# Exercises in minibinder design against GXY10_01410

The target is the UPF0122 protein GXY10_01410 from Bacillota, or possibly one domain of it.

Target sequence: MNKLDKLEISLLNDYYGSLLTVYQADLIRLYYDDDLSLSEIADIKNITRQAALDVINRGTLKLKEFESKLHLAVKSQSIRKEIQVLMASCDIETSKKLENILRIVDEL

Starting binder, 81 residues: LRRRIAFRRGRILMRKLLYDYLLEGRFGDPEETFEEVAREFRERRRQERRHRGEEEEEEEEEIEERVLEEFREFIERLMRQ

This is the structural model for those sequences.
């Protein structure tokens, strides 16, 4: 798994983790956000490595399915980029409005 | 409780900014990557505080620096592998 994929799963869990079980979202956070090994997660949760992997894999597939249908992550990133471009060349009143919009996008 | 929320929000923003940085094909060394993303993070947090009128809150700044230090370690691990 490349390094960008790990970051992407972490981001998807931020957007869609509330649509998973608390347990699934927690294990994904430990693995992708906190960079714990499967053995470390298994020890903490008192389960096998395979059980931890199964939960993480199933949750990860759901996260990817949600993004493939809703596109919140890619759309948010595109909007943020466009807002930042506009803020570089606009007046102060418009820039303040764009900052408000950017804040809303960041909180998705 | 308030500190936990602020810490979580900071981590989420940092990940979004790092992802945007990497998608643009900007592959520097870990320190260069951290400095670029951290500069953007601090500016965004400063703008957010101005908007809410919570300027000069020393405790929130401490939380932000903890987020940045954690993220420096994350970037180093990510890019050295």
């Amino acid at each position: 798994m490349n390094k960008l994929d790990k970051l992407e799963i972490s981001l998807l869990n931020d957007y869609y983790g509330s649509l998973l079980t608390v347990y699934q979202a927690d294990l994904i956070r430990l693995y992708y956000d906190d960079d714990l090994s499967l053995s470390e997660i298994a020890d903490i949760k008192n389960i096998t490595r395979q059980a931890a992997l199964d939960v993480i894999n199933r949750g990860t597939l759901k996260l990817k399915e949600f993004e493939s249908k809703l596109h919140l992550a890619v759309k948010s990133q595109s909007i943020r980029k466009e807002i930042q471009v506009l803020m570089a060349s606009c007046d102060i009143e418009t820039s303040k409005k764009l900052e408000n919009i950017l804040r809303i996008v960041d909180e998705l | 409780l308030r500190r936990r929320i602020a810490f979580r929000r900071g981590r989420i923003l940092m990940r979004k900014l790092l992802y945007d940085y990497l998608l643009e094909g900007r592959f520097g060394d870990p320190e260069e990557t951290f400095e670029e993303v951290a500069r953007e993070f601090r500016e965004r947090r400063r703008q957010e505080r101005r908007h809410r009128g919570e300027e000069e809150e020393e405790e929130e700044e401490e939380i932000e620096e903890r987020v940045l230090e954690e993220f420096r370690e994350f970037i180093e691990r990510l890019m050295r592998q």

The site is mostly helical and mixes leucines with charged and polar side chains. All structures and outcomes here come from computation, with no affinity ever measured.

Each mutant is built on the best design so far, called the reference. Substitutions always refer to the binder.

## Mutant 1

Problem: What does K16A/H51W, in helices 1 and 2, do to the starting design?

Solution: It is predicted to be neutral. Neither design docks convincingly, so there are no reliable contacts to compare, and the start remains the reference.

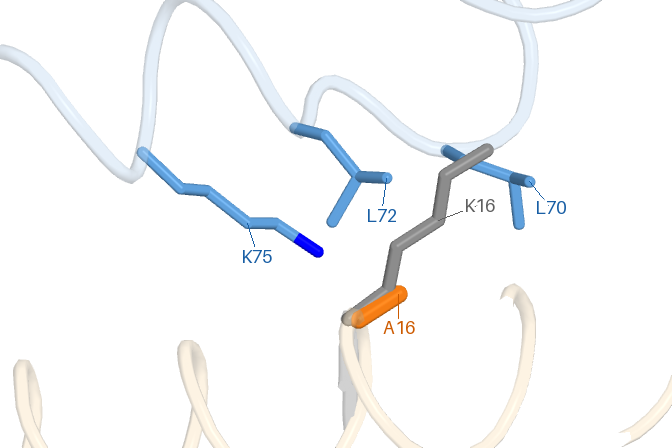
K16A near target Leu70, Leu72 and Lys75, with the old binder overlaid on the new pose (old side chain gray, new orange, target residues blue). Only one of the repeated predictions is pictured each time, with dashes for its possible hydrogen bonds; the text follows the consensus of the predictions, so the two can differ.

## Mutant 2

Problem: How does D20E/E24F, both in helix 1, fare?

Solution: The pair gives a predicted loss and is dropped. Placement is uncertain before and after, so contacts offer no explanation.

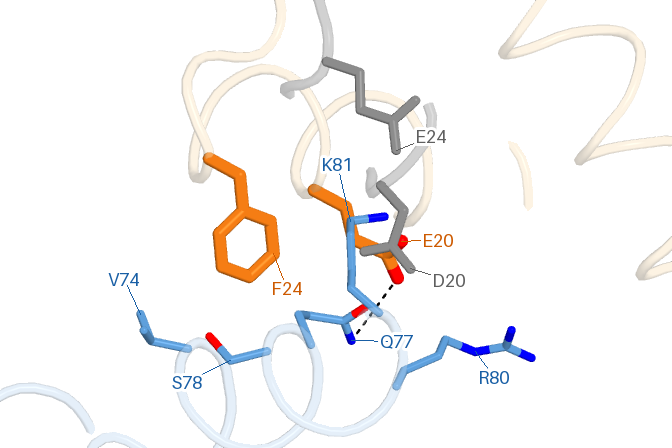
D20E/E24F with target Gln77, Arg80 and Lys81.

## Mutant 3

Problem: What follows from I12H/L23V in helix 1?

Solution: A large predicted gain makes this the reference. A well-defined pose appears, with binder His12 against target Asp14 and Tyr15, and binder Val23 against target Leu4. A polar ring plausibly suits the first patch and a small hydrophobe the second, but their contributions cannot be separated.

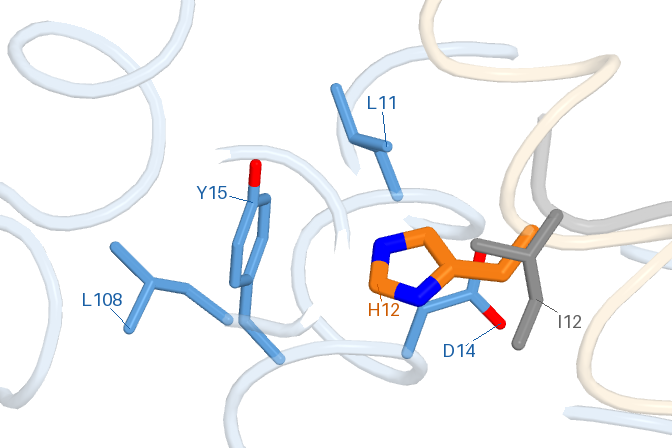
I12H with target Leu11, Asp14 and Tyr15.

## Mutant 4

Problem: Does adding a hydroxyl through F74Y, in helix 3, matter?

Solution: It is expected to enhance affinity and is carried forward. Either ring rests on target Leu7. Binder Arg77 now hydrogen-bonds to the target's Asp33 backbone and touches its Asp35, while binder Glu70 no longer lies near target Asp34. The benefit may therefore be indirect, through a better fit to this acidic patch.

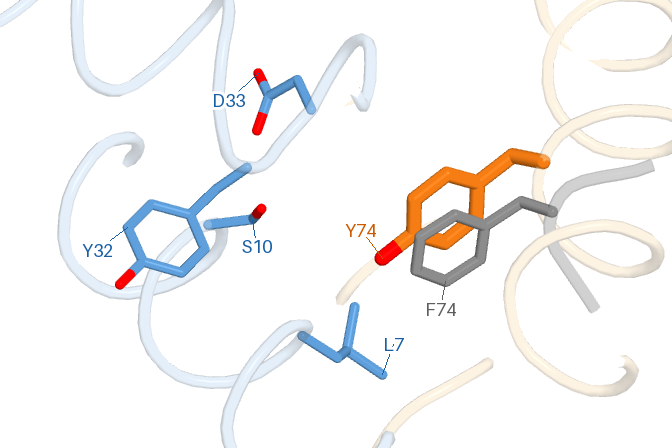
F74Y with target Leu7, Tyr32 and Asp33.

## Mutant 5

Problem: What happens with E48M/Y74F, in helices 2 and 3?

Solution: The modelled interaction gets weaker, so the reference stays. Binder Met48 leans on target Arg103, removing a like-charge pairing with target Glu107, but binder Lys16 loses its salt bridge to target Asp106. Phe74 still meets target Leu7, yet undoing the previous substitution probably contributes to the loss.

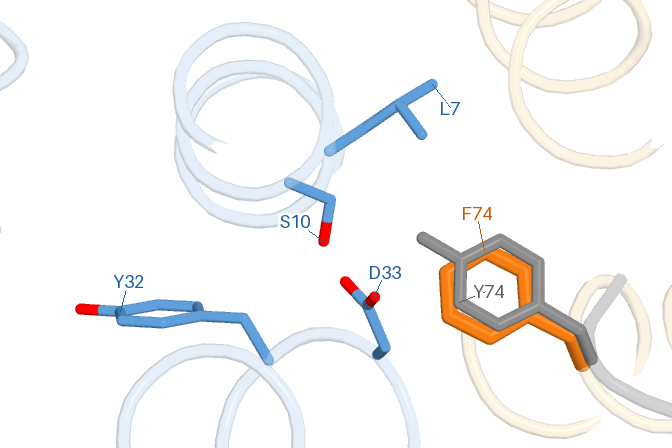
Y74F with target Leu7, Tyr32 and Asp33.

## Mutant 6

Problem: What is the effect of Y19K in helix 1?

Solution: The predicted loss is large, and the mutant is rejected. Binder Tyr19 lies among target Leu4, Leu7, Glu8, Leu11 and Gln77; with lysine, no dependable pose remains. A flexible, charged chain is probably a poor replacement for a broad ring on these leucines.

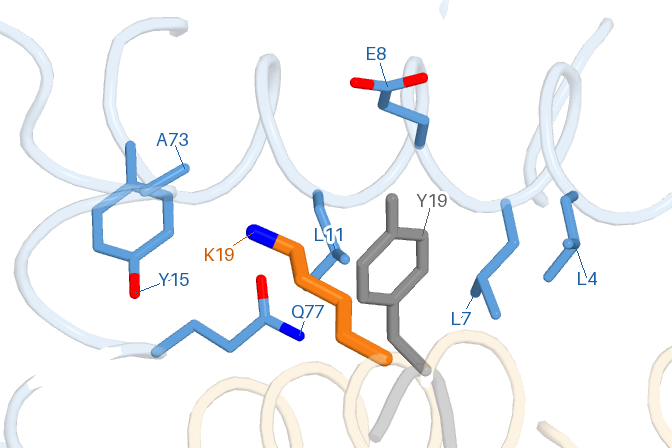
Y19K overlaid on the reference pose, with target Leu4, Leu7, Glu8, Leu11 and Gln77.

## Mutant 7

Problem: How does I5E/R50E, adding acids to helices 1 and 2, compare?

Solution: It is predicted to be beneficial and becomes the reference. Position 5 has no consistent target contact either way, and binder Glu50 gives up Arg50's salt bridge to target Glu99. The contacts leave this gain unexplained.

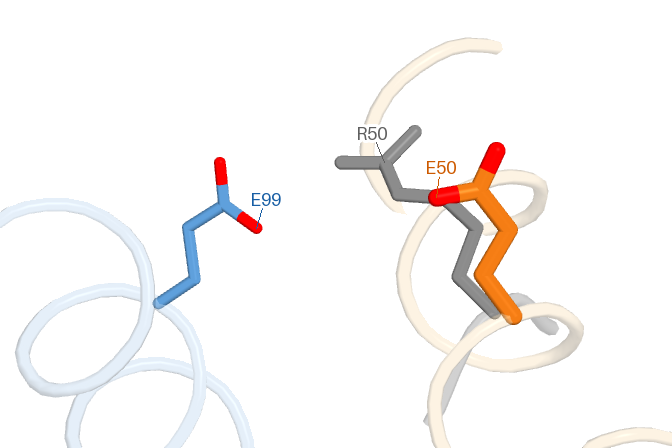
R50E with target Glu99.

## Mutant 8

Problem: What comes of D20S/L22F in helix 1?

Solution: The pair is expected to reduce affinity sharply and is discarded. Binder Asp20 forms a salt bridge with target Arg80, which Ser20 only grazes. Binder Phe22 adds target Leu7 to the Leu4 contact that Leu22 makes. The lost charge pair is a plausible cause, though the bulkier ring could share responsibility.

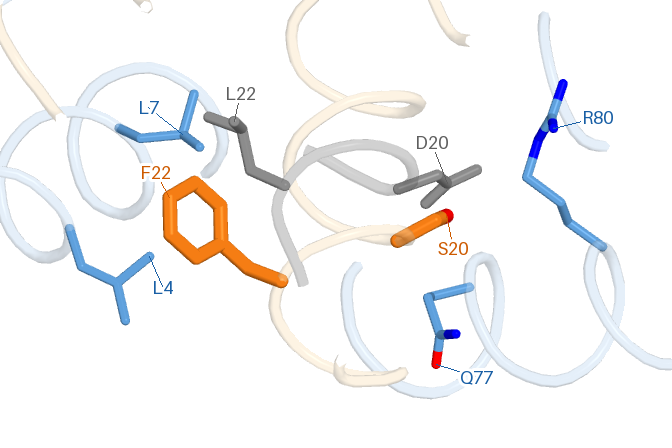
D20S/L22F with target Leu4, Leu7, Gln77 and Arg80.

## Mutant 9

Problem: What does the charge reversal R44E do in helix 2?

Solution: It is predicted to be deleterious and is not kept. Binder Arg44 contacts target Leu102 and forms a salt bridge with target Asp106. Glu44 instead bonds with target Arg80 and Gln84, but sits near the like-charged Asp106, and binder Asp20 loses its bridge to Arg80. The new bonds apparently fail to compensate.

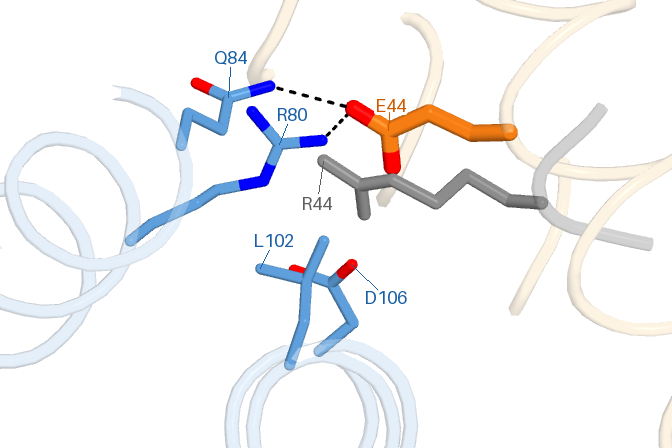
R44E with target Arg80, Gln84, Leu102 and Asp106.

## Mutant 10

Problem: Where does H12I/H51E, in helices 1 and 2, lead?

Solution: It leads to a predicted loss, leaving the reference unchanged. Binder Ile12 keeps His12's contact with target Asp14 but misses Tyr15. Binder Glu51 replaces His51's packing and hydrogen bond to target Arg103 with a salt bridge. Binder Arg15 also leaves target Ser10 and Leu11. Reduced packing may be responsible, through either substitution.

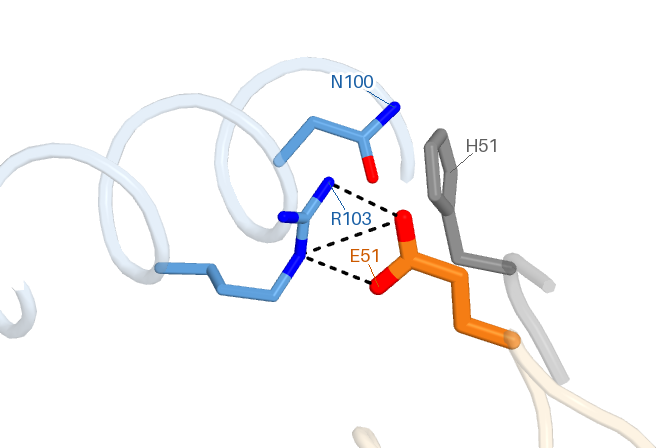
H51E with target Asn100 and Arg103.

## Mutant 11

Problem: How does the smaller side chain of Y19T perform in helix 1?

Solution: The modelled interaction weakens, and Tyr19 stays. Binder Thr19 touches only target Leu11, losing the tyrosine's other packing and its hydrogen bond to target Glu8. Threonine has a hydroxyl too, but seemingly lacks the reach and area needed here.

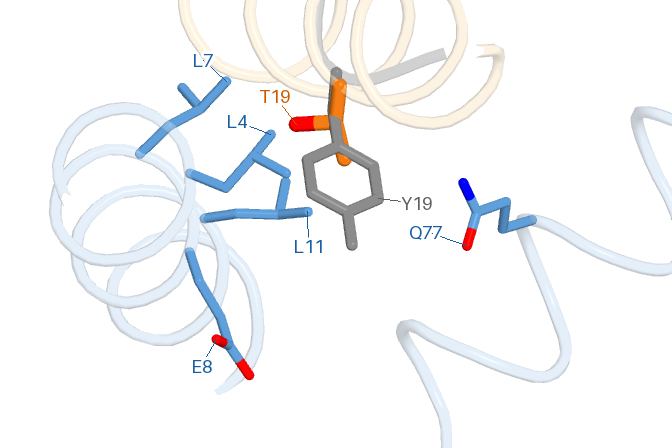
Y19T with target Leu4, Leu7, Glu8, Leu11 and Gln77.

## Mutant 12

Problem: What results from D20L/Y74R, in helices 1 and 3?

Solution: A large predicted loss rules it out. The mutant has no trustworthy pose. Leucine cannot reproduce binder Asp20's salt bridge to target Arg80, and arginine replaces the ring on target Leu7 with a charged chain. Either change could be costly.

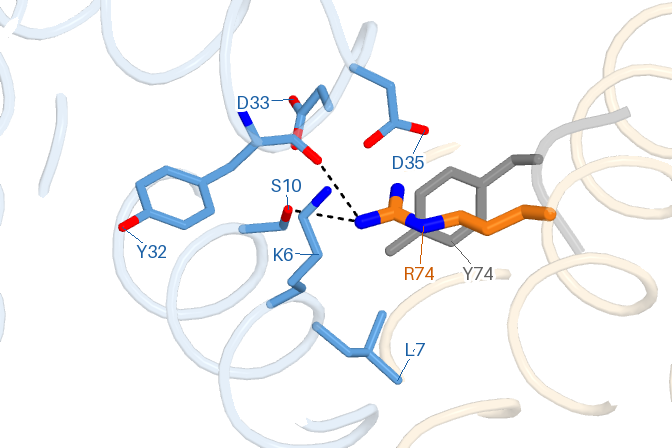
Y74R with target Lys6, Leu7, Asp33 and Asp35.

## Mutant 13

Problem: What is the outcome of L13F/R15N in helix 1?

Solution: It is predicted to be strongly deleterious and is set aside. The binder no longer docks reliably. Its Leu13 merely brushes target Asp106, whereas its Arg15 lies along target Leu7, Ser10 and Leu11 and forms salt bridges with Asp14 and Asp33. Short, neutral asparagine is the likelier cause, though it is not tested alone.

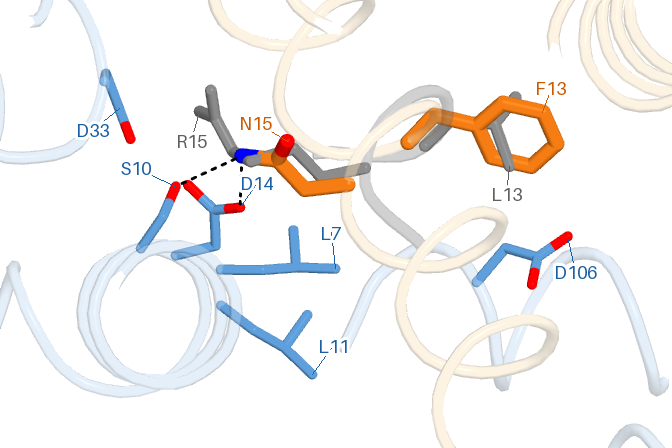
L13F/R15N with target Leu7, Leu11, Asp14, Asp33 and Asp106.

## Mutant 14

Problem: What about R44D, with a short acid in helix 2?

Solution: This is expected to reduce affinity, so Arg44 remains. Binder Asp44 gives up the arginine's contact with target Leu102 and faces the like charge of target Asp106. It pairs with target Arg80, while binder Asp20 loses that partner. Both acids thus seem to trade away one salt bridge and compete for another.

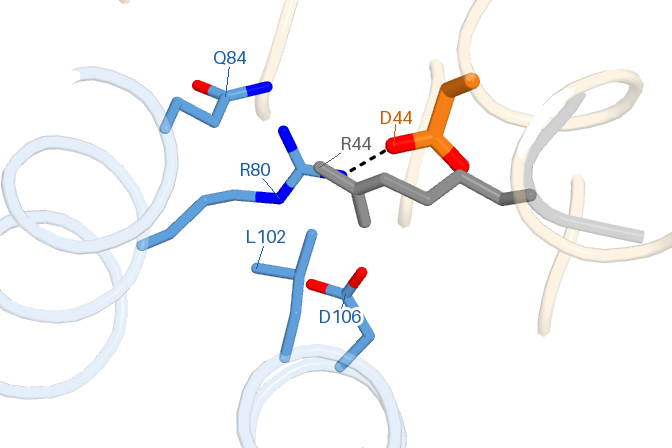
R44D with target Arg80, Leu102 and Asp106.

## Mutant 15

Problem: How does L18A/E48L, in helices 1 and 2, turn out?

Solution: The modelled interaction gets much weaker, and the reference holds. Binder Ala18 still touches target Leu7, with less surface to offer than leucine. Binder Leu48 settles against target Arg103 and Glu107, where Glu48 hardly reaches Arg103. Thinner cover of Leu7, or a hydrophobe among charges, could account for the drop.

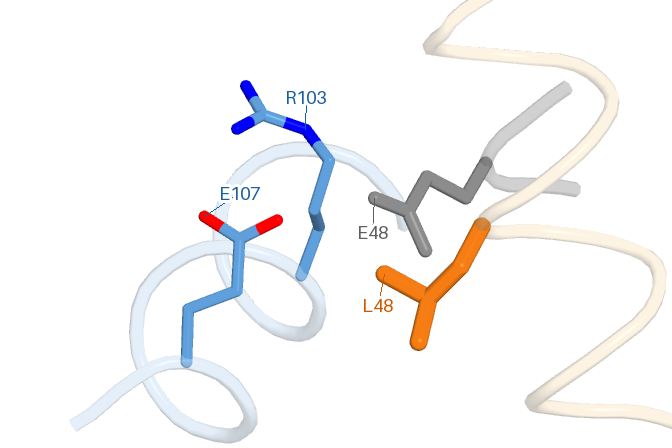
E48L with target Arg103 and Glu107.

## Mutant 16

Problem: What does L22M/H51Q, in helices 1 and 2, change?

Solution: It brings a large predicted loss and is not adopted. Binder Met22 contacts target Lys3 instead of Leu22's partner, Leu4. Binder Gln51 only skims target Asn100 and Arg103, losing His51's hydrogen bond and packing. Both changes may contribute.

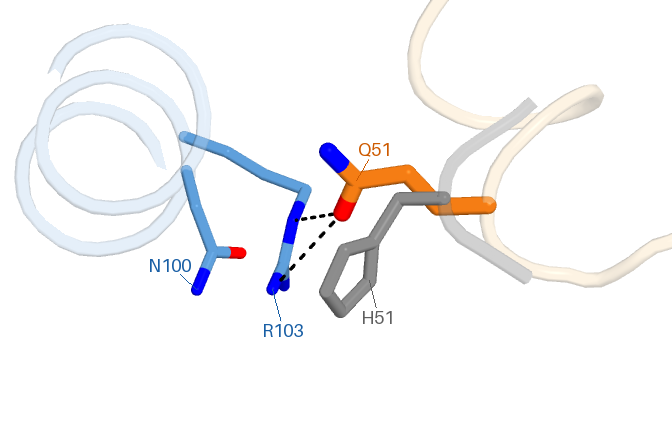
H51Q with target Asn100 and Arg103.

## What this target wants

The best design is mutant 7, carrying I5E/I12H/L23V/R50E/F74Y. It has a confident modelled interface and a large predicted gain over the start.

Final sequence: LRRREAFRRGRHLMRKLLYDYLVEGRFGDPEETFEEVAREFRERRRQEREHRGEEEEEEEEEIEERVLEEFREYIERLMRQ

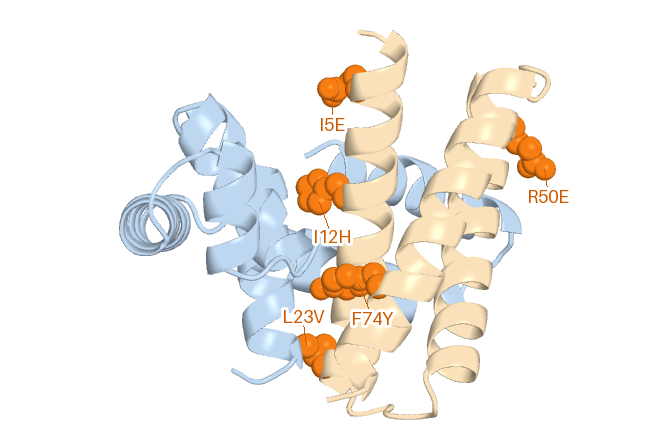
The final complex, with the target pale blue, the binder pale orange and side chains that differ from the start as orange spheres.

The predictions favor broad nonpolar cover of target Leu4, Leu7 and Leu11, centered on binder Tyr19 and supported by Leu18, Leu22 and Tyr74. Single substitutions support tyrosine over lysine or threonine at 19, and over phenylalanine at 74.

Around this core they favor matched charges: binder Arg15 with target Asp14 and Asp33, binder Asp20 with target Arg80, binder Lys16 and Arg44 with target Asp106, and binder Arg77 with target Asp35. Binder His12 and His51 supply polar rings against target Tyr15 and Arg103, respectively. Of these positions only 44 is tested alone, so the other preferences are less certain.

The predictions argue against acids at 44 and a small or charged residue at 19. More tentatively, they discourage neutralizing 15 or 20 and placing hydrophobes at 48.